A two-helix minibinder against RlmH

A tryptophan, flanked by two phenylalanines along one helix, marked this site on the 23S rRNA (pseudouridine(1915)-N(3))-methyltransferase RlmH from a Candidatus Woesearchaeota archaeon. All structures and binding effects here are computed estimates, which only experiments could confirm.

Target sequence: MRIGMLAVGKVKERFTQEWIDEFLKRLSQYCRIDVDEIKESTPQKEGVEVLRKIKDDDYVIALDIKGKSLGSEQFAQLLKQKTMERHVLFIIGGPDGWSQDVLKRANERISLSAMTFTHQIARMLLLEQIYRAMTILHGGQYHK

Starting binder, 63 residues: GKDLEELYEEMKELMERLLKRYEEMAKSGDYDDEDDAKASEEFQKKYEKYRKKQYEEFKKKNQ

Structure prediction before any mutation:
């Protein structure tokens, strides 16, 4: 299972970076996660850069508090299904959100458990939610 | 109020407790999104206090 994550800006805050690293370590037993960043600027410039990095066959999921709300089991099933079909790419915008061209390219806009995200913490919280999804998919009973 | 080091350790404890709950619920198969959302909300509130405190201390240093 391979998952991409493409976020605007850098995480420099110590606690947040340490837990991003911790989740990546825990997730390495379940999946490969490729994390990339684009430079924070205007939504228009950020949009040009993110669209250039998105591949045609990427299944693009934009995180947004106003997106479709998914529970933990629904999110786990989404990841299982889409990663079997295509490369799943999460995109996390800056404080001013995404341009309309980026939102039009996204295959889905989702909100995880109706949580409120600041753009600074969103990377860590997404990795936390992906970790929870992997425990649901792999930490359950051996019953088939 | 609490200093940055205390807030840091409290956030670490909340996160470690949350992850333990995920692992235990995965073994039992008994998931509770509402309880997990409440635990995550508690963490996020503490995180916002921590970030606000960091910003206040940054402003004092750059007076």
């Amino acid at each position: 299972m391979r998952i991409g994550m493409l976020a605007v800006g850098k995480v420099k805050e110590r606690f947040t970076q340490e837990w991003i690293d911790e989740f990546l370590k825990r997730l390495s037993q379940y999946c490969r996660i490729d994390v990339d960043e684009i430079k924070e600027s205007t939504p228009q410039k950020e949009g040009v850069e993110v669209l250039r990095k998105i591949k045609d066959d990427d299944y693009v999921i934009a995180l947004d508090i106003k997106g479709k709300s998914l529970g933990s089991e629904q999110f786990a099933q989404l990841l299982k299904q889409k990663t079997m079909e295509r490369h799943v790419l999460f995109i996390i915008g800056g404080p001013d959100g995404w341009s309309q061209d980026v939102l039009k390219r996204a295959n889905e806009r989702i909100s995880l458990s109706a949580m409120t995200f600041t753009h600074q913490i969103a990377r860590m919280l997404l990795l936390e939610q992906i970790y929870r999804a992997m425990t649901i998919l792999h930490g359950g009973q051996y019953h088939k | 109020g609490k200093d940055l080091e205390e807030l840091y350790e409290e956030m670490k404890e909340l996160m470690e407790r949350l992850l333990k709950r995920y692992e235990e619920m995965a073994k039992s198969g008994d998931y509770d999104d509402e309880d997990d959302a409440k635990a995550s909300e508690e963490f996020q509130k503490k995180y916002e206090k921590y970030r606000k405190k960091q910003y206040e201390e940054f402003k004092k240093k750059n007076q």

The binder's first helix laid Y8, M11, M15 and L19 along the target's F15, W19 and F23. Its loop residue Y31 rested on target E73 and I136, and its second helix ran from target S72 and R132 past M124 and I121 to E13. Each design was compared with the incumbent, the best so far.

Y8E+Y31F was a large predicted loss. Binder Y8 had packed on target R14 and F15 and hydrogen-bonded to E18, whereas glutamate kept only F15. In the loop, phenylalanine held target I136 but lost E73. Either swap could have been responsible.

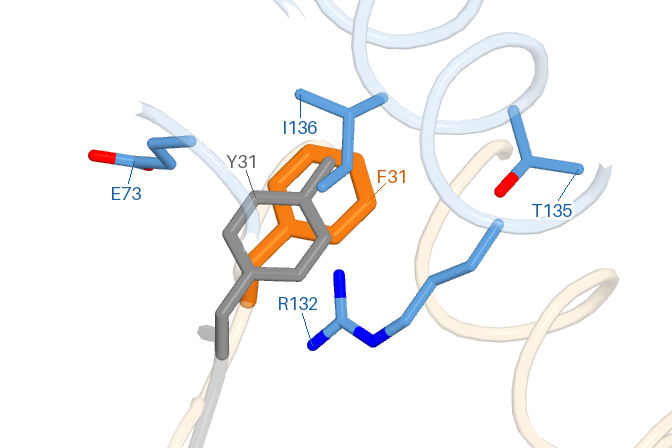
Y31F beside target E73, R132, T135 and I136, with the old side chain gray, the new one orange and target residues blue. Each close-up shows one of several predicted models, with close polar atoms joined by dashes; only those that persist from model to model count as bonds in the text.

Q44S+Q54R was computed to be strongly unfavorable. Serine gave up glutamine's packing on target L125 and merely grazed T116. Arginine replaced a hydrogen bond to target E13 with a salt bridge, but binder R51 lost E13 and Y50 lost target F15. The new charge pair apparently could not cover these losses.

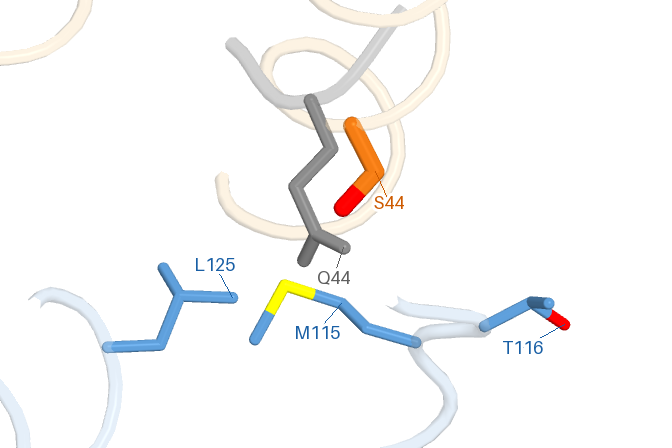
Q44S with target M115, T116 and L125.

R51M+F58E was predicted to be tolerated, about level with the incumbent, which stayed. Methionine packed on target E13 as arginine had, and position 58 made no steady contact either way. Binder Q54 let go of E13 while Q44 gained target F117, suggesting some slack at this end.

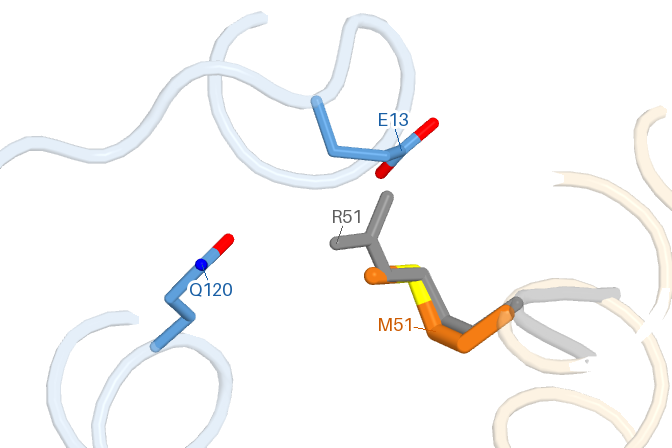
R51M with target E13 and Q120.

A26H+Y50R was far inferior by the score, and the complex could not be modelled reliably. Binder A26 had fitted against target T135 and G139, where histidine may have been too bulky. Y50 had both hydrogen-bonded to target E13 and packed on F15, a double role arginine might fill poorly.

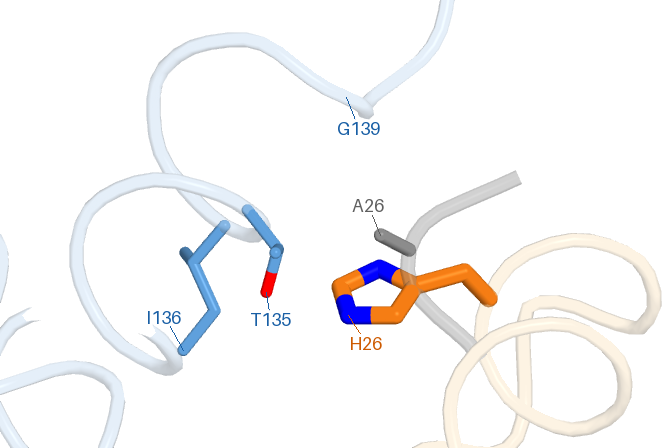
A26H laid onto the earlier pose, with target T135, I136 and G139.

Y31K+D32Y brought a large predicted loss. Lysine lost the ring's packing on target I136 and scarcely reached E73, despite their opposite charges. The new tyrosine packed on target R132, but neighboring binder D33 lost a hydrogen bond to target S72. An aromatic one position along seemed no substitute.

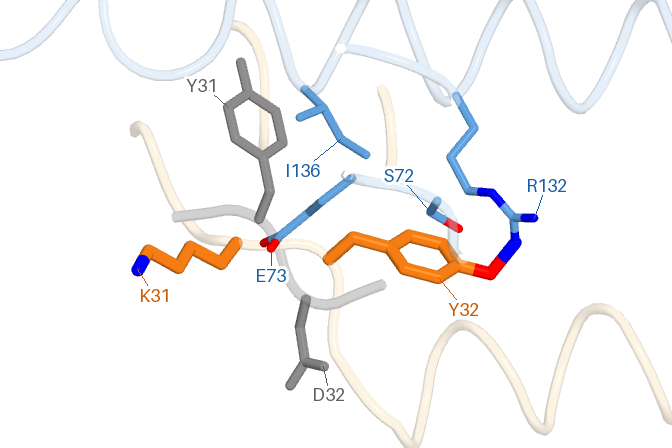
Y31K+D32Y with target S72, E73, R132 and I136, the old binder laid onto the new pose.

M15I+Y50V was predicted to be severely damaging, leaving the binder's placement uncertain. Binder M15 had lain against target W19 and F23, and Y50 against E13 and F15. Both replacements were shorter, beta-branched and less suited to helices, so reach or helix stability may have suffered.

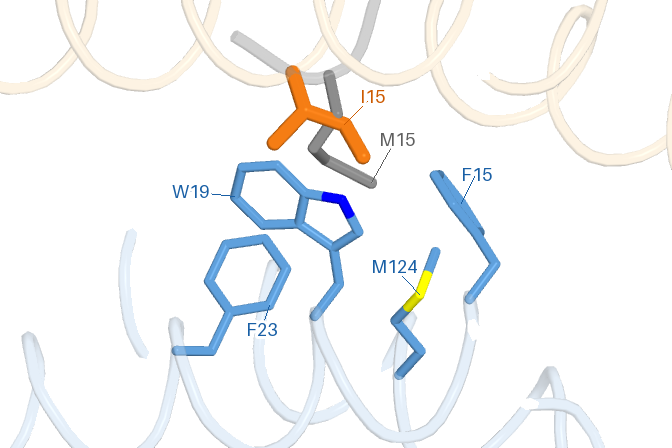
M15I with target F15, W19, F23 and M124.

Y22F+A26E was computed to be highly unfavorable, and the binder shifted. Its Y22 had hydrogen-bonded to target E128 and packed on R132; phenylalanine, lacking the hydroxyl, lay instead against target E22, F23, R26 and Y142. The new glutamate left target T135 and G139, pairing with K25 but approaching the like-charged E22. Hydrogen bonds to target Y131, S72 and E13 were also lost.

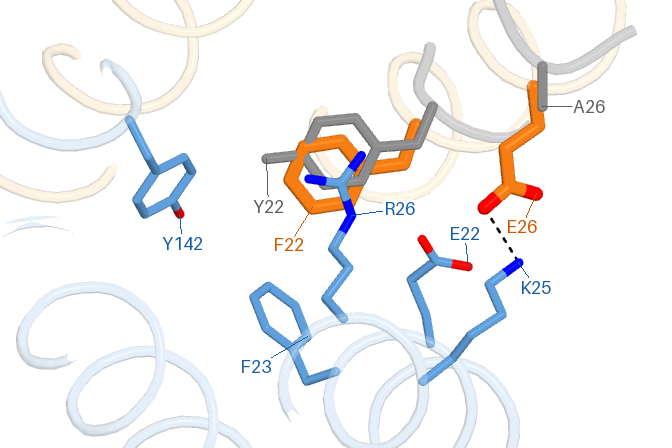
Y22F+A26E with target E22, F23, K25, R26 and Y142, the old binder laid onto the new pose.

Y47F+Q54M was inferior by the score. Both swaps kept their packing but shed a hydrogen bond, to target T16 and E13 respectively. Binder Y50 also lost its contacts, although R51 gained a salt bridge to E13. This patch appeared to want polar partners as well as a matching shape.

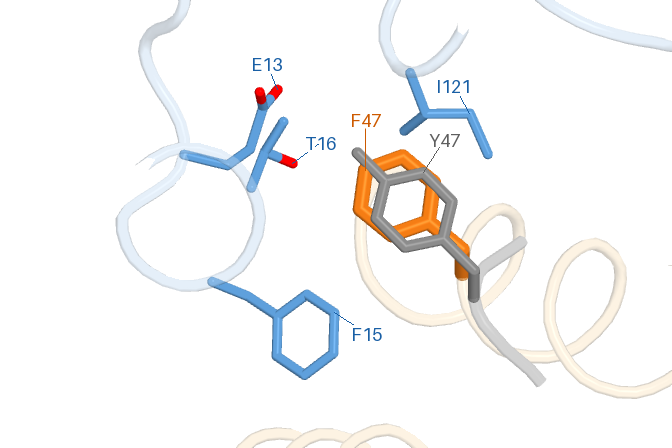
Y47F with target E13, F15, T16 and I121.

Y31K+Y47D produced a large predicted loss and no trustworthy pose. It removed two rings, one from target E73 and I136, the other from F15 and I121. A short, charged aspartate was presumably a poor match for the latter, nonpolar pair.

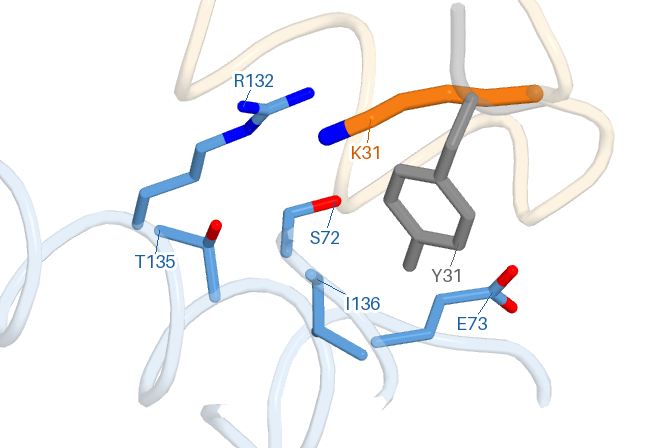
Y31K laid onto the earlier pose, with target S72, E73, R132, T135 and I136.

L18N+D36A was predicted to be advantageous and became the incumbent. Position 18 only brushed target E128 before and after. Alanine surrendered the packing and salt bridge that binder D36 had made with target R132, while binder M15 gained packing on E128. That bridge was evidently dispensable, perhaps because binder D33 also paired with R132, but the contacts did not clearly explain the gain.

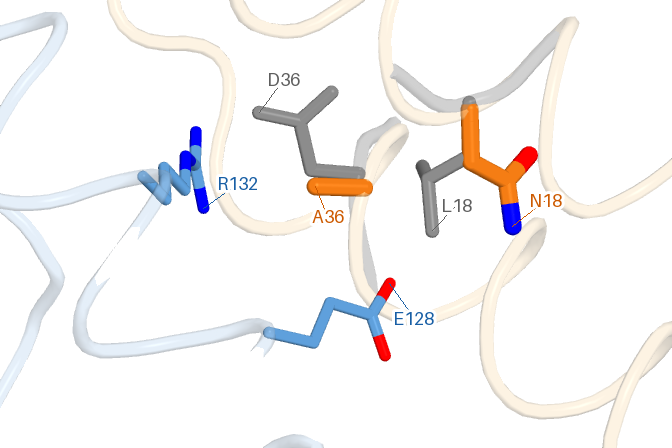
L18N+D36A with target E128 and R132.

On this new background, E16W+F43V was computed to be unfavorable. Tryptophan kept glutamate's contact with target W19 and added E22, but valine held only F15 where phenylalanine had also reached M124. Binder Y47 lost its hydrogen bond to target T16. Added bulk on one helix seemingly did not offset thinner packing on the other.

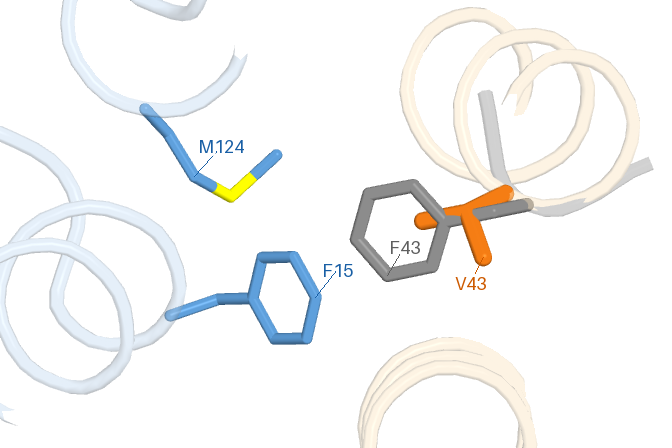
F43V with target F15 and M124.

F43E+E48Q was a predicted loss. Glutamate abandoned target F15 and M124 and sat near the like-charged E128. Glutamine at 48, previously without a steady contact, hydrogen-bonded to the backbone of target T16's distant counterpart in the other half of the site, T116. The acid at 43 was the likelier culprit.

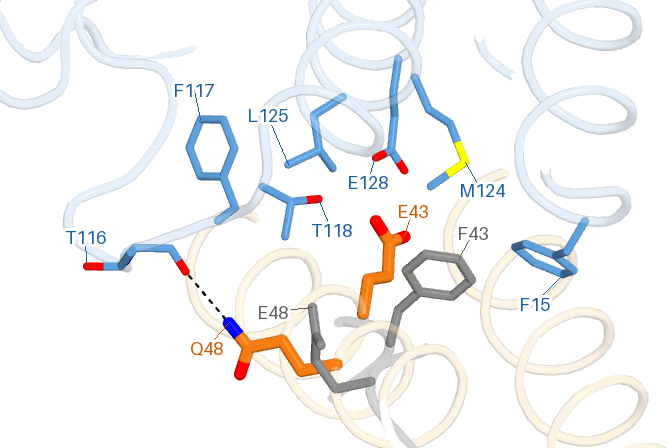
F43E+E48Q with target F15, T116, F117, M124 and E128.

L19R+Y31K was far inferior by the score, with no dependable pose. Binder L19 had nestled among target W19, F23, R26 and Y131, so arginine would have brought charge into an aromatic pocket beside another arginine. Lysine at 31 had featured in earlier predicted losses, however, so the blame could not be divided.

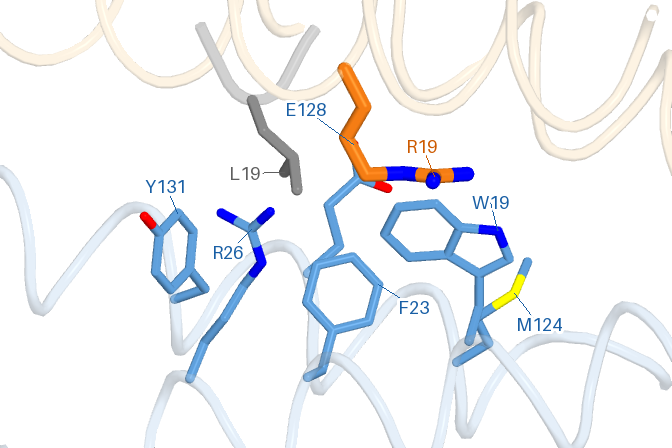
L19R laid onto the earlier pose, with target W19, F23, R26 and Y131.

D3S+D35K was computed to be favorable and took over as the incumbent, retaining L18N+D36A. Neither position touched the target steadily, before or after, so contacts offered no explanation. Relieving repulsion within the binder's acidic stretch around position 35 was one possibility.

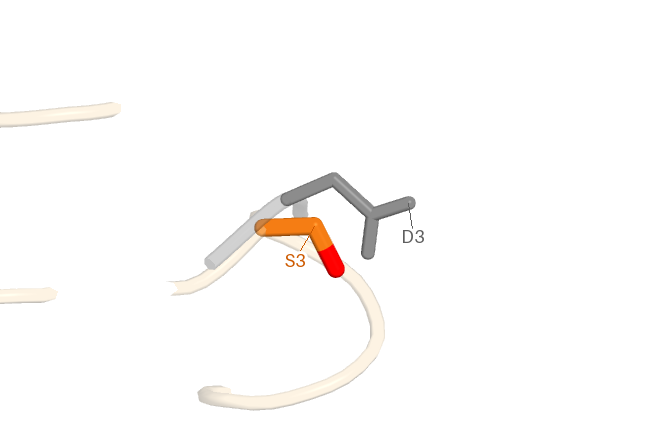
D3S, with no target residue close enough to be drawn.

K20R+Y47N was predicted to be strongly damaging. Position 20 stayed off the target, while asparagine lost tyrosine's hydrogen bond to target T16 and hardly reached I121. The binder shifted, its D33 losing target R132 and its Y31 losing E73. Losing the ring at 47 was the more plausible cause.

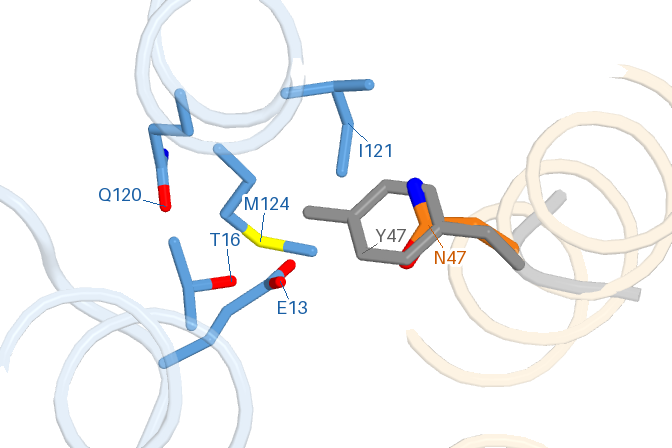
Y47N with target E13, T16, Q120, I121 and M124.

Y31Q+Q54D gave a large predicted loss, and no convincing arrangement emerged. Glutamine removed the loop's ring from target E73 and I136. Aspartate put a negative charge where binder Q54 had hydrogen-bonded to target E13, probably inviting repulsion.

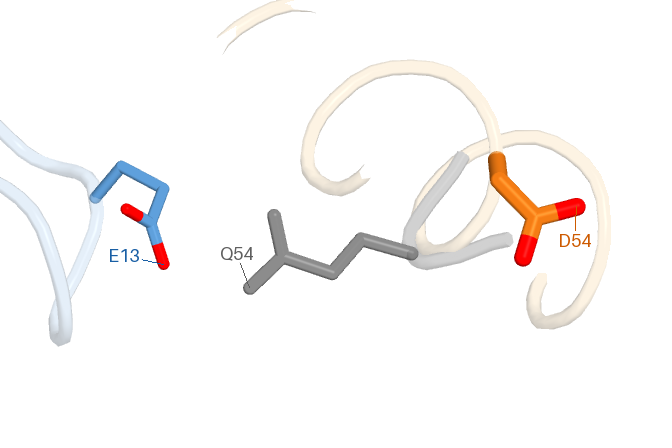
Q54D laid onto the earlier pose, with target E13.

A36I+F43W was inferior by the score. Isoleucine packed on target R132, which alanine had only skimmed, and tryptophan kept F15 and M124. Yet binder D33 lost its salt bridge to R132, Q44 lost target L125 and Y47 lost its hydrogen bond to target T16. The larger side chains may have displaced their neighbors.

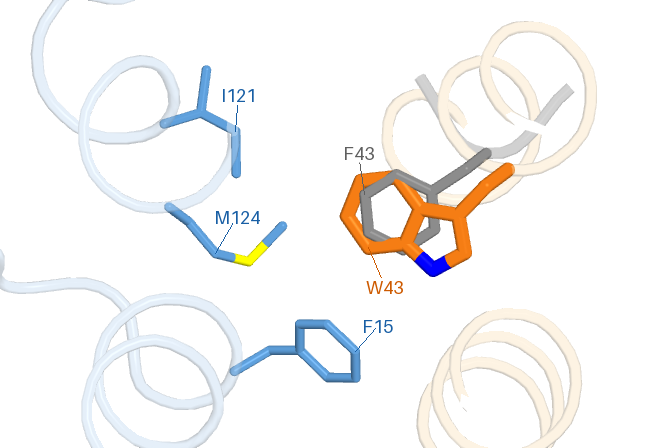
F43W with target F15, I121 and M124.

The best design overall carried D3S+L18N+D35K+D36A. It was far superior to the start by the score, with a confidently modelled interface, although none of its swaps made a substantial target contact.

Final binder: GKSLEELYEEMKELMERNLKRYEEMAKSGDYDDEKAAKASEEFQKKYEKYRKKQYEEFKKKNQ

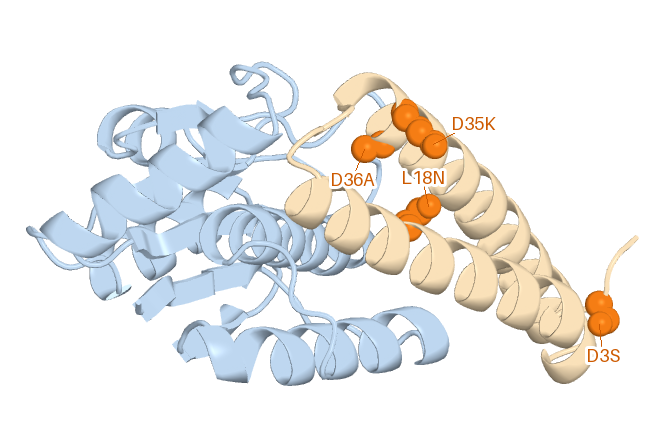
The final complex, target pale blue and binder pale orange, with side chains that differ from the start shown as orange spheres.

Because swaps came in pairs, the preferences of single positions remain inferences. The predictions favor nonpolar side chains at binder M15 and L19 against target W19 and F23, a phenylalanine at 43 against F15 and M124, and a small residue at 26 beside T135. They favor tyrosines that both pack and hydrogen-bond: binder Y8 at target R14, F15 and E18, Y22 at E128, Y47 at I121 and T16, and Y50 at F15 and E13. In the loop region they favor keeping binder Y31 on target E73 and I136, and D33 on S72 and R132.

The predictions argue against acids facing target E13 or E128, charges in the nonpolar patches, and trading these packing residues for new salt bridges. The room for predicted gains lay at the margins and away from the interface, in swaps that together made the binder less acidic and left its anchors intact.